# Designing a minibinder against a Bifidobacterium DUF4417 domain-containing protein

Target sequence: MPSKHEQPGWRDVFNARLLNDAQYDGPHDIPWINTTTQLPNRLIAYSEAKRTNDTDQWVCFYQEDHKFLHDVWEEPDIALRTLKRFKGVITPDFSMYRDMPLVQQEFAIFMGHAAGHYWHEHGIPVIPNVRWGDERTYEIACNGVPRCSTISIGALGCLKDRTNRQIFVDGLAYVMDTLSPKTLVVYGSTPEQIFAPYTNAGVNVLRFPSQIELAHHKEVV

Starting binder: MMTKFEELEEAIEDFYRENRGKERGELNRLVDKFYEEMKKFAKENGISKATLLQLFYFAYMKYIR

This is the structural model for those sequences.
Amino acid sequence: MPSKHEQPGWRDVFNARLLNDAQYDGPHDIPWINTTTQLPNRLIAYSEAKRTNDTDQWVCFYQEDHKFLHDVWEEPDIALRTLKRFKGVITPDFSMYRDMPLVQQEFAIFMGHAAGHYWHEHGIPVIPNVRWGDERTYEIACNGVPRCSTISIGALGCLKDRTNRQIFVDGLAYVMDTLSPKTLVVYGSTPEQIFAPYTNAGVNVLRFPSQIELAHHKEVV
Amino acid sequence: MMTKFEELEEAIEDFYRENRGKERGELNRLVDKFYEEMKKFAKENGISKATLLQLFYFAYMKYIR
């Protein structure tokens, strides 16, 4: 009988190679992301990064999972080859919904951290994306993220609906209190009411426009 | 011959397929119970937690979302 280590698909399914030399944080074994001190100059979504020669920018994943899941998770050498051409990367924002079972929200966070670890081990400067569902995931969202450093968040669409806005505000307060980042990268919008407390406290809030916002700007001009 | 990994994968996919359409609260309670059962199976057969969670996550995305 073949051993389970020799069975077809075993290594590829669990993606254990993404975790080589990883260290883990918290009761959910979230991989640590070794963050860069570098700051992004511009952000490009991964799907567009694959199509450009303009590599003097940073790659992010604030887009639908199907645009990057294959290259990042199923065939991780594909994304690695693309990302090596760029100045750095923000870790992936794998789909996570507050009405999912908690273990699956945990796994969405785990996948982003595994990818971030893998890219760091291959010499790519990495900034962790921090994402949460509801209060059950606030602590998990902060596991494996260095304090007093740089983190990134997405602020797309969630700010218009009152319930989603409150969850964003509450989770952000928890994350900022817990991680105390010196720099907060924000993909999307930074309404003064939400972000002024952080800028007033000395946090370097760096806002970057979404791909949708950039497309509308080009249309107007 | 089906490997222990393939047995686990099939069980998790069957679980989500059979329970699609259930109310979210009921589904989440069933998932929690089923996850504990599959965690025991995975441990007994040398299947990692990461692999187990991967199977759960992608089966959910396939059949529920």
């Amino acid at each position: 009988m073949p051993s389970k280590h020799e069975q077809p698909g075993w290594r590829d399914v669990f993606n254990a190679r993404l975790l080589n030399d990883a260290q883990y944080d918290g009761p959910h074994d979230i991989p640590w992301i070794n963050t860069t001190t570098q700051l992004p100059n511009r952000l490009i979504a991964y799907s567009e990064a694959k199509r450009t020669n303009d590599t003097d920018q940073w790659v992010c994943f604030y887009q639908e999972d199907h645009k990057f899941l294959h290259d990042v998770w199923e065939e991780p050498d594909i994304a690695l080859r693309t990302l090596k051409r760029f100045k750095g990367v923000i870790t992936p924002d794998f789909s996570m919904y507050r009405d999912m079972p908690l273990v699956q929200q945990e796994f969405a966070i785990f996948m982003g951290h595994a990818a971030g670890h893998y890219w760091h081990e291959h010499g790519i400067p990495v900034i962790p994306n921090v994402r949460w569902g509801d209060e059950r995931t606030y602590e998990i969202a902060c596991n494996g993220v260095p304090r007093c450093s740089t983190i990134s968040i997405g602020a797309l669409g969630c700010l218009k609906d009152r319930t989603n806005r409150q969850i964003f505000v509450d989770g952000l307060a928890y994350v900022m209190d817990t991680l105390s980042p010196k720099t907060l990268v924000v993909y999307g919008s930074t309404p003064e009411q939400i972000f002024a407390p952080y800028t007033n406290a000395g946090v370097n809030v760096l806002r970057f426009p979404s791909q949708i916002e950039l497309a509308h700007h080009k249309e107007v001009v | 011959m089906m490997t222990k990994f393939e047995e686990l994968e099939e069980a998790i996919e069957d679980f989500y397929r059979e329970n699609r359409g259930k109310e979210r609260g009921e589904l989440n309670r069933l998932v929690d119970k089923f996850y504990e059962e599959m965690k025991k199976f995975a441990k007994e057969n040398g299947i990692s937690k990461a692999t187990l969670l991967q199977l759960f996550y992608f089966a959910y995305m396939k059949y529920i979302r």

All structures and outcomes here are computed predictions, and real binding may differ.

## Trial 1: Y16E/F58L

Carrying Y16E/F58L, the binder is predicted to be greatly impaired in binding relative to the parent sequence, here the starting design. In the parent, Y16 hydrogen-bonds to target Q104, while F58 in helix 3 rests against target L69, W73 and M111. The variant cannot be placed reliably on the target. Glutamate may fall short of Q104 and leucine may underfill the hydrophobic patch, but their effects cannot be separated. Both changes are dropped.

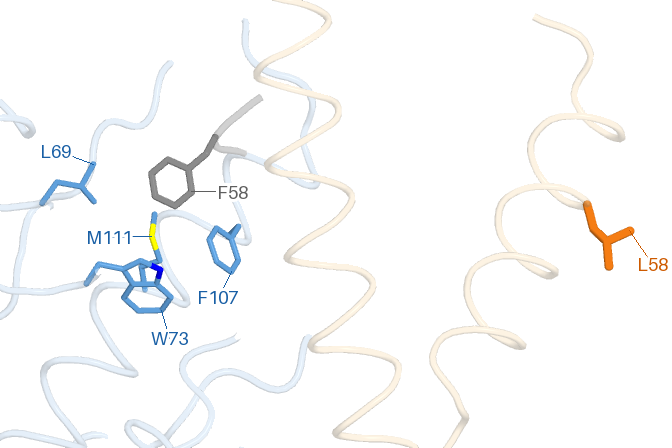
F58L laid onto the parent's pose near target L69, W73, F107 and M111, with the old side chain gray, the new one orange and target residues blue. Dashes in these pictures mark polar contacts in a single prediction; the text follows the consensus of the predictions, so the two can differ.

## Trial 2: K39M/A50L

The binder with K39M/A50L should bind the target more avidly than the parent sequence. A50, in helix 3, touches target F110, and the longer leucine reaches F107 as well. Position 39 makes no lasting contact before or after. Fuller coverage of the two aromatic rings is the likely benefit, despite the loss of the salt bridge from binder K49 to target E106. This variant becomes the parent.

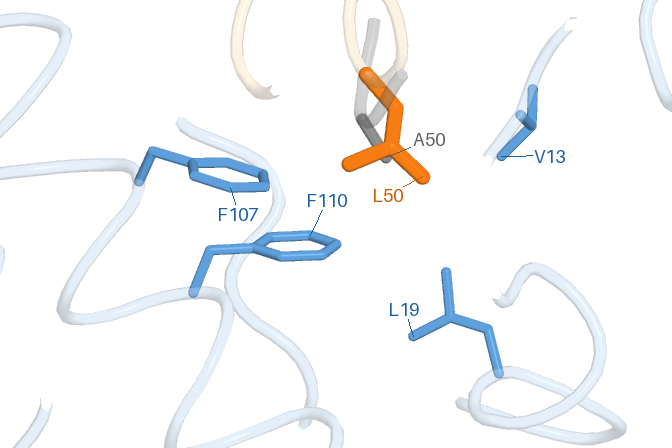
A50L beside target V13, L19, F107 and F110.

## Trial 3: E7Q/Y60W/R65A

With E7Q/Y60W/R65A, the binder may well bind the target less avidly than the parent. W60 meets the same target residues as the tyrosine, M100, P101 and Q104, and position 7 stays clear of the interface. Trimming the terminal R65 removes its contact with target Y97 and its salt bridge to D99. That loss plausibly outweighs a contact gained between binder L53 and target V103. The parent is kept.

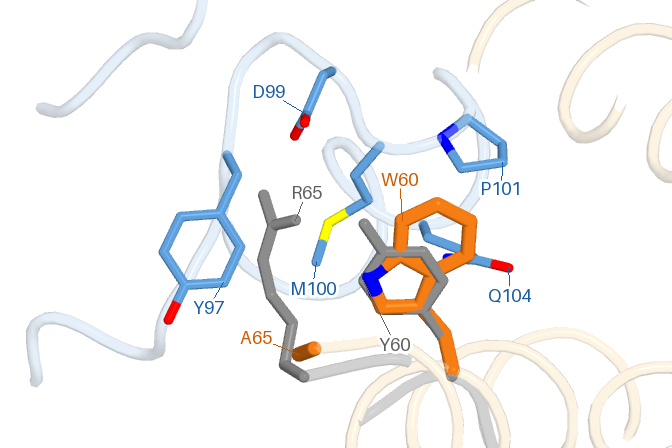
Y60W and R65A with target Y97, D99, M100, P101 and Q104.

## Trial 4: K33P/T51A

Carrying K33P/T51A, the binder is expected to bind more weakly than the parent. T51 lies against target D12, whereas alanine only grazes W10 and F14. Position 33 does not engage the target, but proline lacks the backbone NH that helix 2 needs and may distort it. Either change could be responsible, and neither is retained, although binder L53 again picks up target V103.

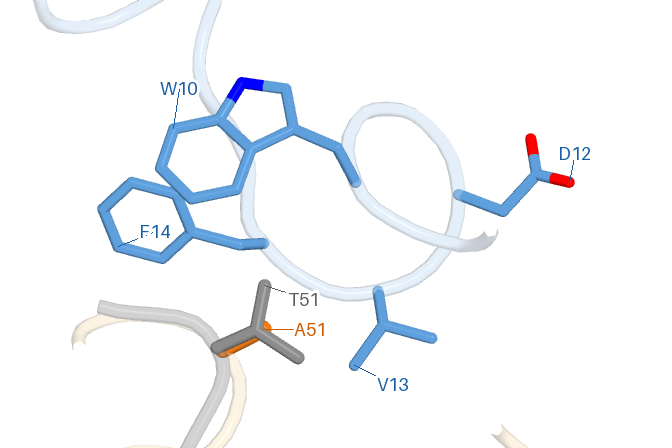
T51A near target W10, D12, V13 and F14.

## Trial 5: I47K/T51N

The binder with I47K/T51N should bind less avidly than the parent. Loop position 47 has no persistent partner as either residue. N51 leans on target W10 instead of D12, and nearby binder Q54 loses its packing against target F14 and W73. This suggests that threonine helps seat this part of helix 3. The parent stands.

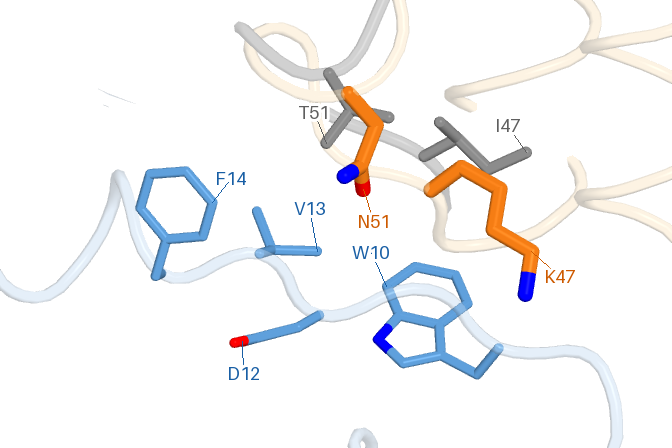
T51N and I47K with target W10, D12, V13 and F14.

## Trial 6: G46D/F56P/Y57M

With G46D/F56P/Y57M, the binder may well bind far less avidly than the parent. Y57 normally hydrogen-bonds to the backbone of target S95 and nestles among M100, Q104, F107, A108 and M111. F56 only brushes target Q104, and G46 sits in a loop without a partner. No dependable binding mode emerges for the variant. Methionine lacks tyrosine's ring and hydroxyl, and proline could kink the main binding helix, so there is more than one plausible cause. The changes are discarded.

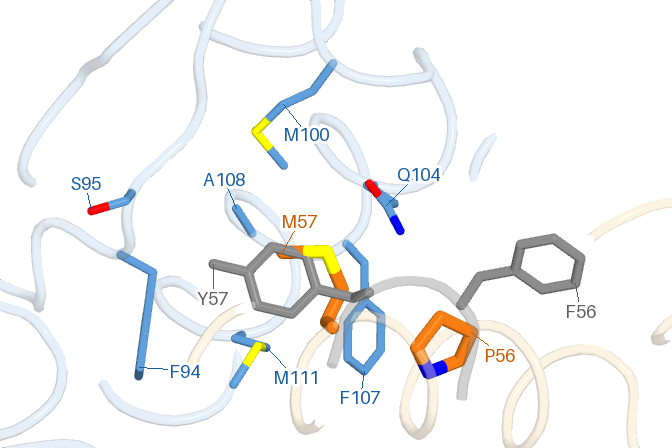
Y57M and F56P with target F94, S95, M100, Q104, F107, A108 and M111.

## Trial 7: V31A/I47A/Q54M

Carrying V31A/I47A/Q54M, the binder is predicted to be severely impaired in binding relative to the parent. V31 in helix 2 touches target P101, while I47 makes no regular contact. Q54 fits against target F14, W73 and F107 and hydrogen-bonds to W73. The variant's position on the target is uncertain. Alanine offers P101 less surface and methionine is a poor substitute for a hydrogen-bonding amide, so both may contribute. The parent is unchanged.

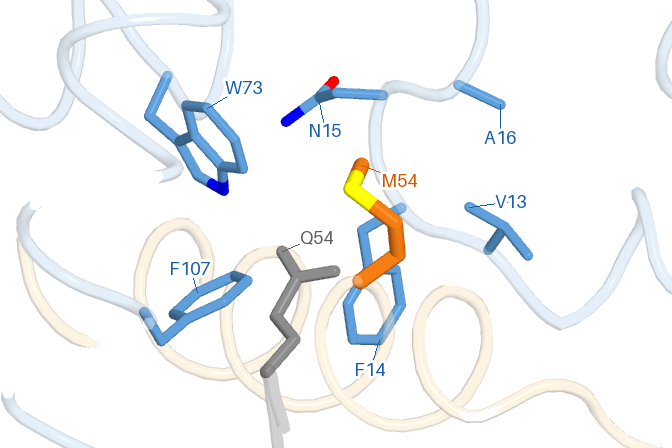
Q54M laid onto the parent's pose among target V13, F14, N15, A16, W73 and F107.

## Trial 8: V31F/I47Y/F56Q

The binder with V31F/I47Y/F56Q should bind more avidly than the parent. F31 keeps valine's contact with target P101 and extends to V103, a nonpolar pair suited to a ring. Y47 reaches target D12, where isoleucine had no partner, and Q56 skims Q104 much as phenylalanine did.

Elsewhere, binder S48 and L50 meet target W10 and L53 meets V103, while Q54 loses its packing against W73. The broader interface probably explains the gain, though no single change can be credited. All three are carried forward.

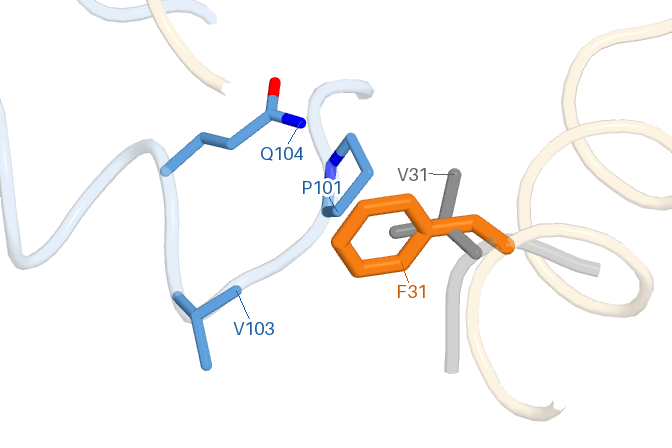
V31F beside target P101, V103 and Q104.

## Trial 9: T51A/Y57D

With T51A/Y57D, the binder may well bind much less avidly than the parent. T51 now both touches target D12 and hydrogen-bonds to its backbone, a bond that alanine's side chain cannot make. Aspartate at 57 would put a short, charged group in the largely hydrophobic pocket that tyrosine fills, probably out of reach of target S95. The prediction settles on no trustworthy arrangement, and the parent is kept.

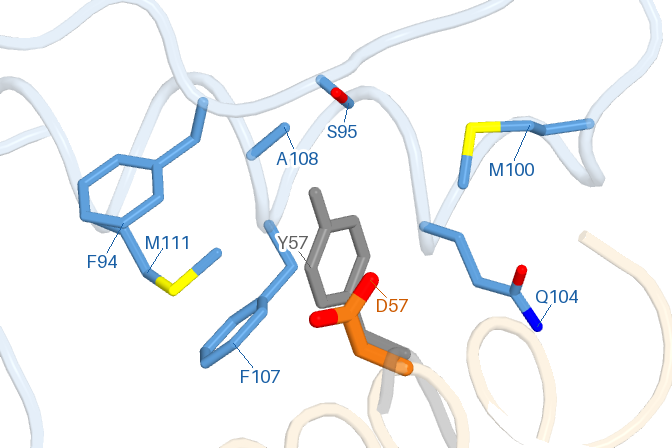
Y57D laid onto the parent's pose among target F94, S95, M100, Q104, F107, A108 and M111.

## Trial 10: L27F/T51A/Y57D

Carrying L27F/T51A/Y57D, the binder is expected to be greatly impaired in binding compared with the parent. This adds a helix 2 change to the previous pair, at a position with no stable target contact. The complex again cannot be modelled with confidence. F27 evidently does not make up for removing the side chains that hold target D12 and S95, and its own effect is unknown. Nothing is carried forward.

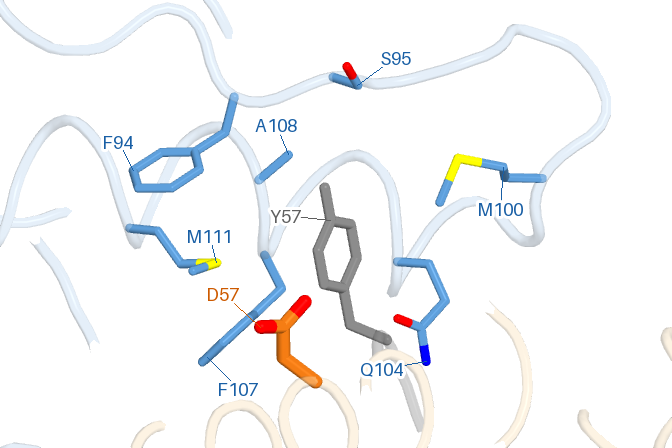
Y57D with target F94, S95, M100, Q104, F107, A108 and M111.

## Trial 11: F31T/L53M

The binder with F31T/L53M should bind about as avidly as the parent. M53 covers target V103 and F107 just as leucine does, consistent with their similar size and hydrophobicity. T31 still touches target P101 but gives up V103, and binder L50 loses target W10. A ring at 31 therefore seems dispensable, at least alongside M53. With no clear gain, the parent stays.

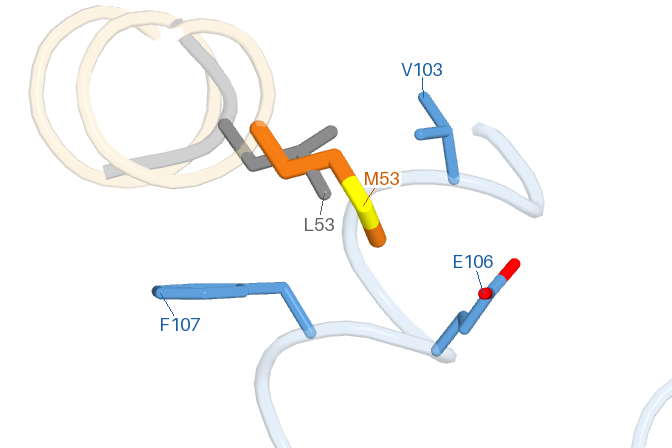
L53M next to target V103, E106 and F107.

## Trial 12: M2L/F58W/R65A

With M2L/F58W/R65A, the binder may well bind far less avidly than the parent. M2 is outside the interface. Tryptophan may be too bulky for the space F58 occupies between target L69, W73 and M111, and alanine cannot replace R65 against Y97 and D99. The variant finds no convincing placement. R65A was compatible with a defined complex in trial 3, which casts suspicion on F58W without isolating it. The changes are dropped.

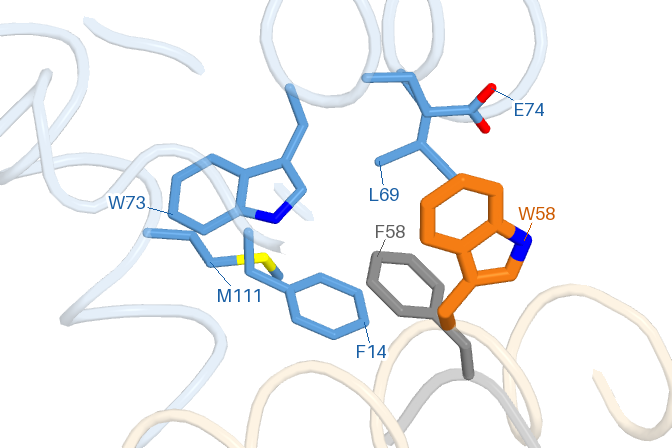
F58W with target F14, L69, W73, E74 and M111.

## Trial 13: Q56F/Y60W

Carrying Q56F/Y60W, the binder is predicted to be improved in binding over the parent. The restored F56 presses against target Q104, which glutamine only skimmed. W60 keeps target M100 and Q104 and trades P101 for Y97 and D99, spreading its larger ring along that loop. Binder L50 regains target F107 and M61 gains M100, while R65 loses its salt bridge to D99.

The extra packing seems to outweigh the lost charge pair. Y60W also appeared in trial 3, so its value may depend on the residues around it. This variant becomes the parent.

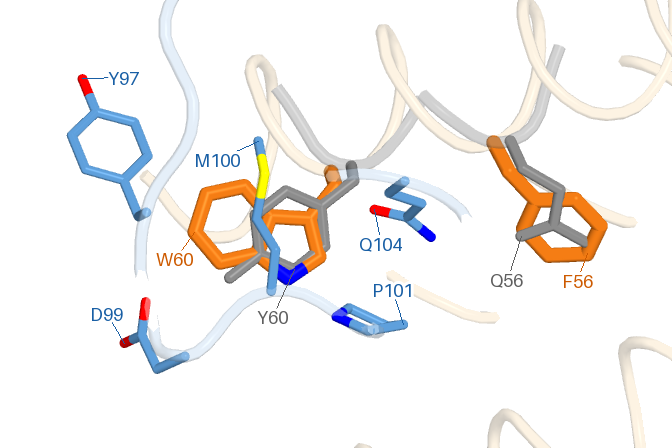
Y60W and Q56F with target Y97, D99, M100, P101 and Q104.

## Trial 14: E13D/F31A

The binder with E13D/F31A should bind much less avidly than the parent. Position 13 in helix 1 does not engage the target as either acid. A31 loses both target P101 and V103, and binder L50 slips off F107. Valine, threonine and phenylalanine at 31 all reach P101, so alanine is probably too small, though aspartate could also weaken helix 1. The parent is kept.

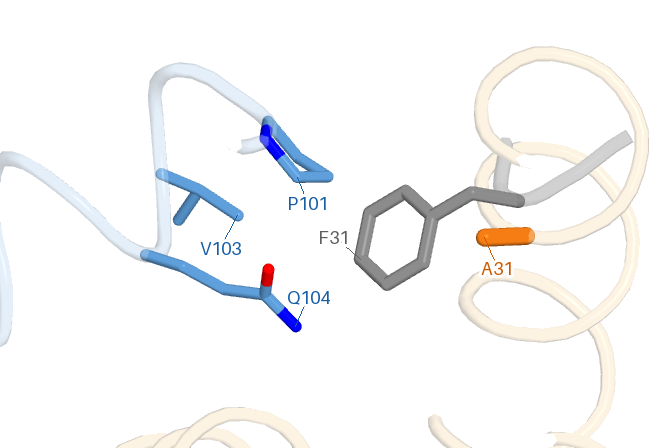
F31A beside target P101, V103 and Q104.

## Trial 15: L53Y/W60S

With L53Y/W60S, the binder may well bind far less avidly than the parent. Y53 retains leucine's partners, target V103 and F107. S60 hydrogen-bonds to target Q104 but gives up tryptophan's broad coverage of Y97, D99, M100 and Q104. Binder F56 also loses target Q104, and L50 loses F107.

Binder T51 gains target V13 and the salt bridge from R65 to target D99 returns, but these apparently cannot compensate. Losing the ring at 60 is the likeliest cause, although the bulkier Y53 may contribute. Neither change is retained.

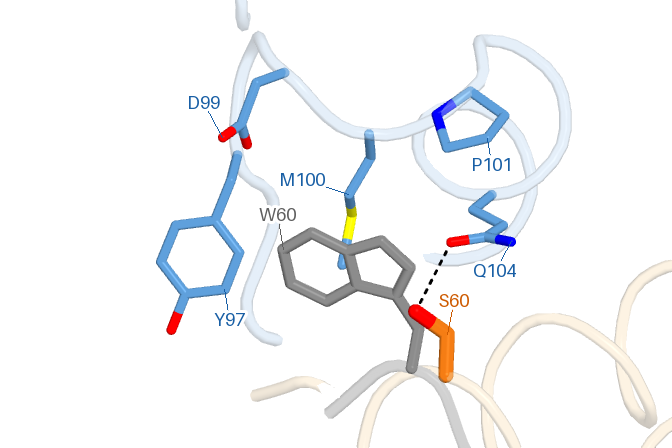
W60S with target Y97, D99, M100, P101 and Q104.

## Trial 16: R20Q/M61Q

Carrying R20Q/M61Q, the binder is expected to be impaired in binding relative to the parent. Loop position 20 has no lasting contact in either form. M61 lies against target Y97 and M100, whereas glutamine only brushes these and S95. The two side chains are similar in length, which suggests that this spot prefers a nonpolar one. The parent stands.

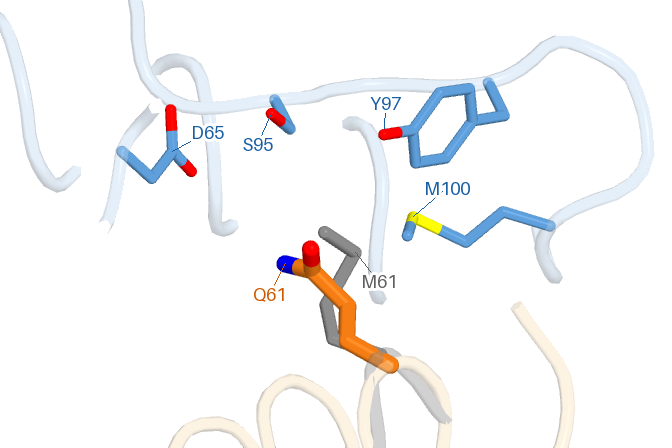
M61Q near target D65, S95, Y97 and M100.

## Trial 17: F5L/G21D/E36A

The binder with F5L/G21D/E36A should bind about as avidly as the parent. These positions lie in helix 1, the following loop and helix 2, and none holds a contact with the target before or after, which fits the outcome. The changes are not kept.

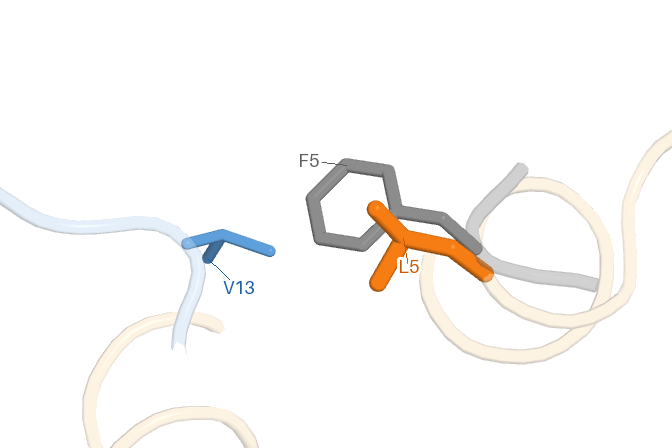
F5L with target V13.

## Final design

The best design is the one from trial 13, which differs from the start by V31F/K39M/I47Y/A50L/Y60W. It is predicted to bind far better than the starting binder, with a confidently modelled interface.

Final sequence: MMTKFEELEEAIEDFYRENRGKERGELNRLFDKFYEEMMKFAKENGYSKLTLLQLFYFAWMKYIR

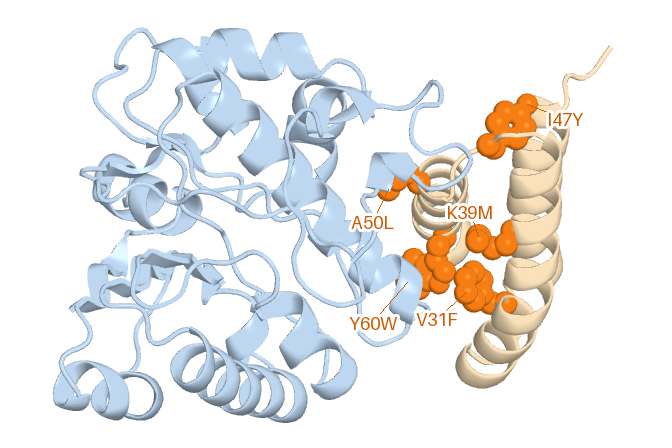
The final complex, with the target pale blue, the binder pale orange and side chains that differ from the start as orange spheres.

## What this target wants

The predictions favor a largely hydrophobic face on binder helix 3. At its center, Y57 fills the pocket around target F107, A108 and M111 and bonds to the S95 backbone, while F58 fits against L69, W73 and M111. Leucine at 50 covers target F107 and F110, and leucine or methionine at 53 covers V103 and F107. F56, W60 and M61 extend this face over target Q104 and the loop from Y97 to M100. In helix 2, position 31 appears to need a side chain large enough to reach target P101.

The favored design surrounds this core with polar contacts: binder S48 and T51 to target D12, Q54 to W73, Y16 to Q104, and R24 and N28 to D99. The salt bridges from binder K49 and R65 appear expendable, although both variants that trim R65 to alanine fare worse.

The predictions argue against alanine at 31, small or polar replacements at 60 and 61, prolines within helices, and replacing Y16, T51, Q54, Y57 or F58 with the residues tried here. Each of these came with other changes, so the individual costs remain inferences.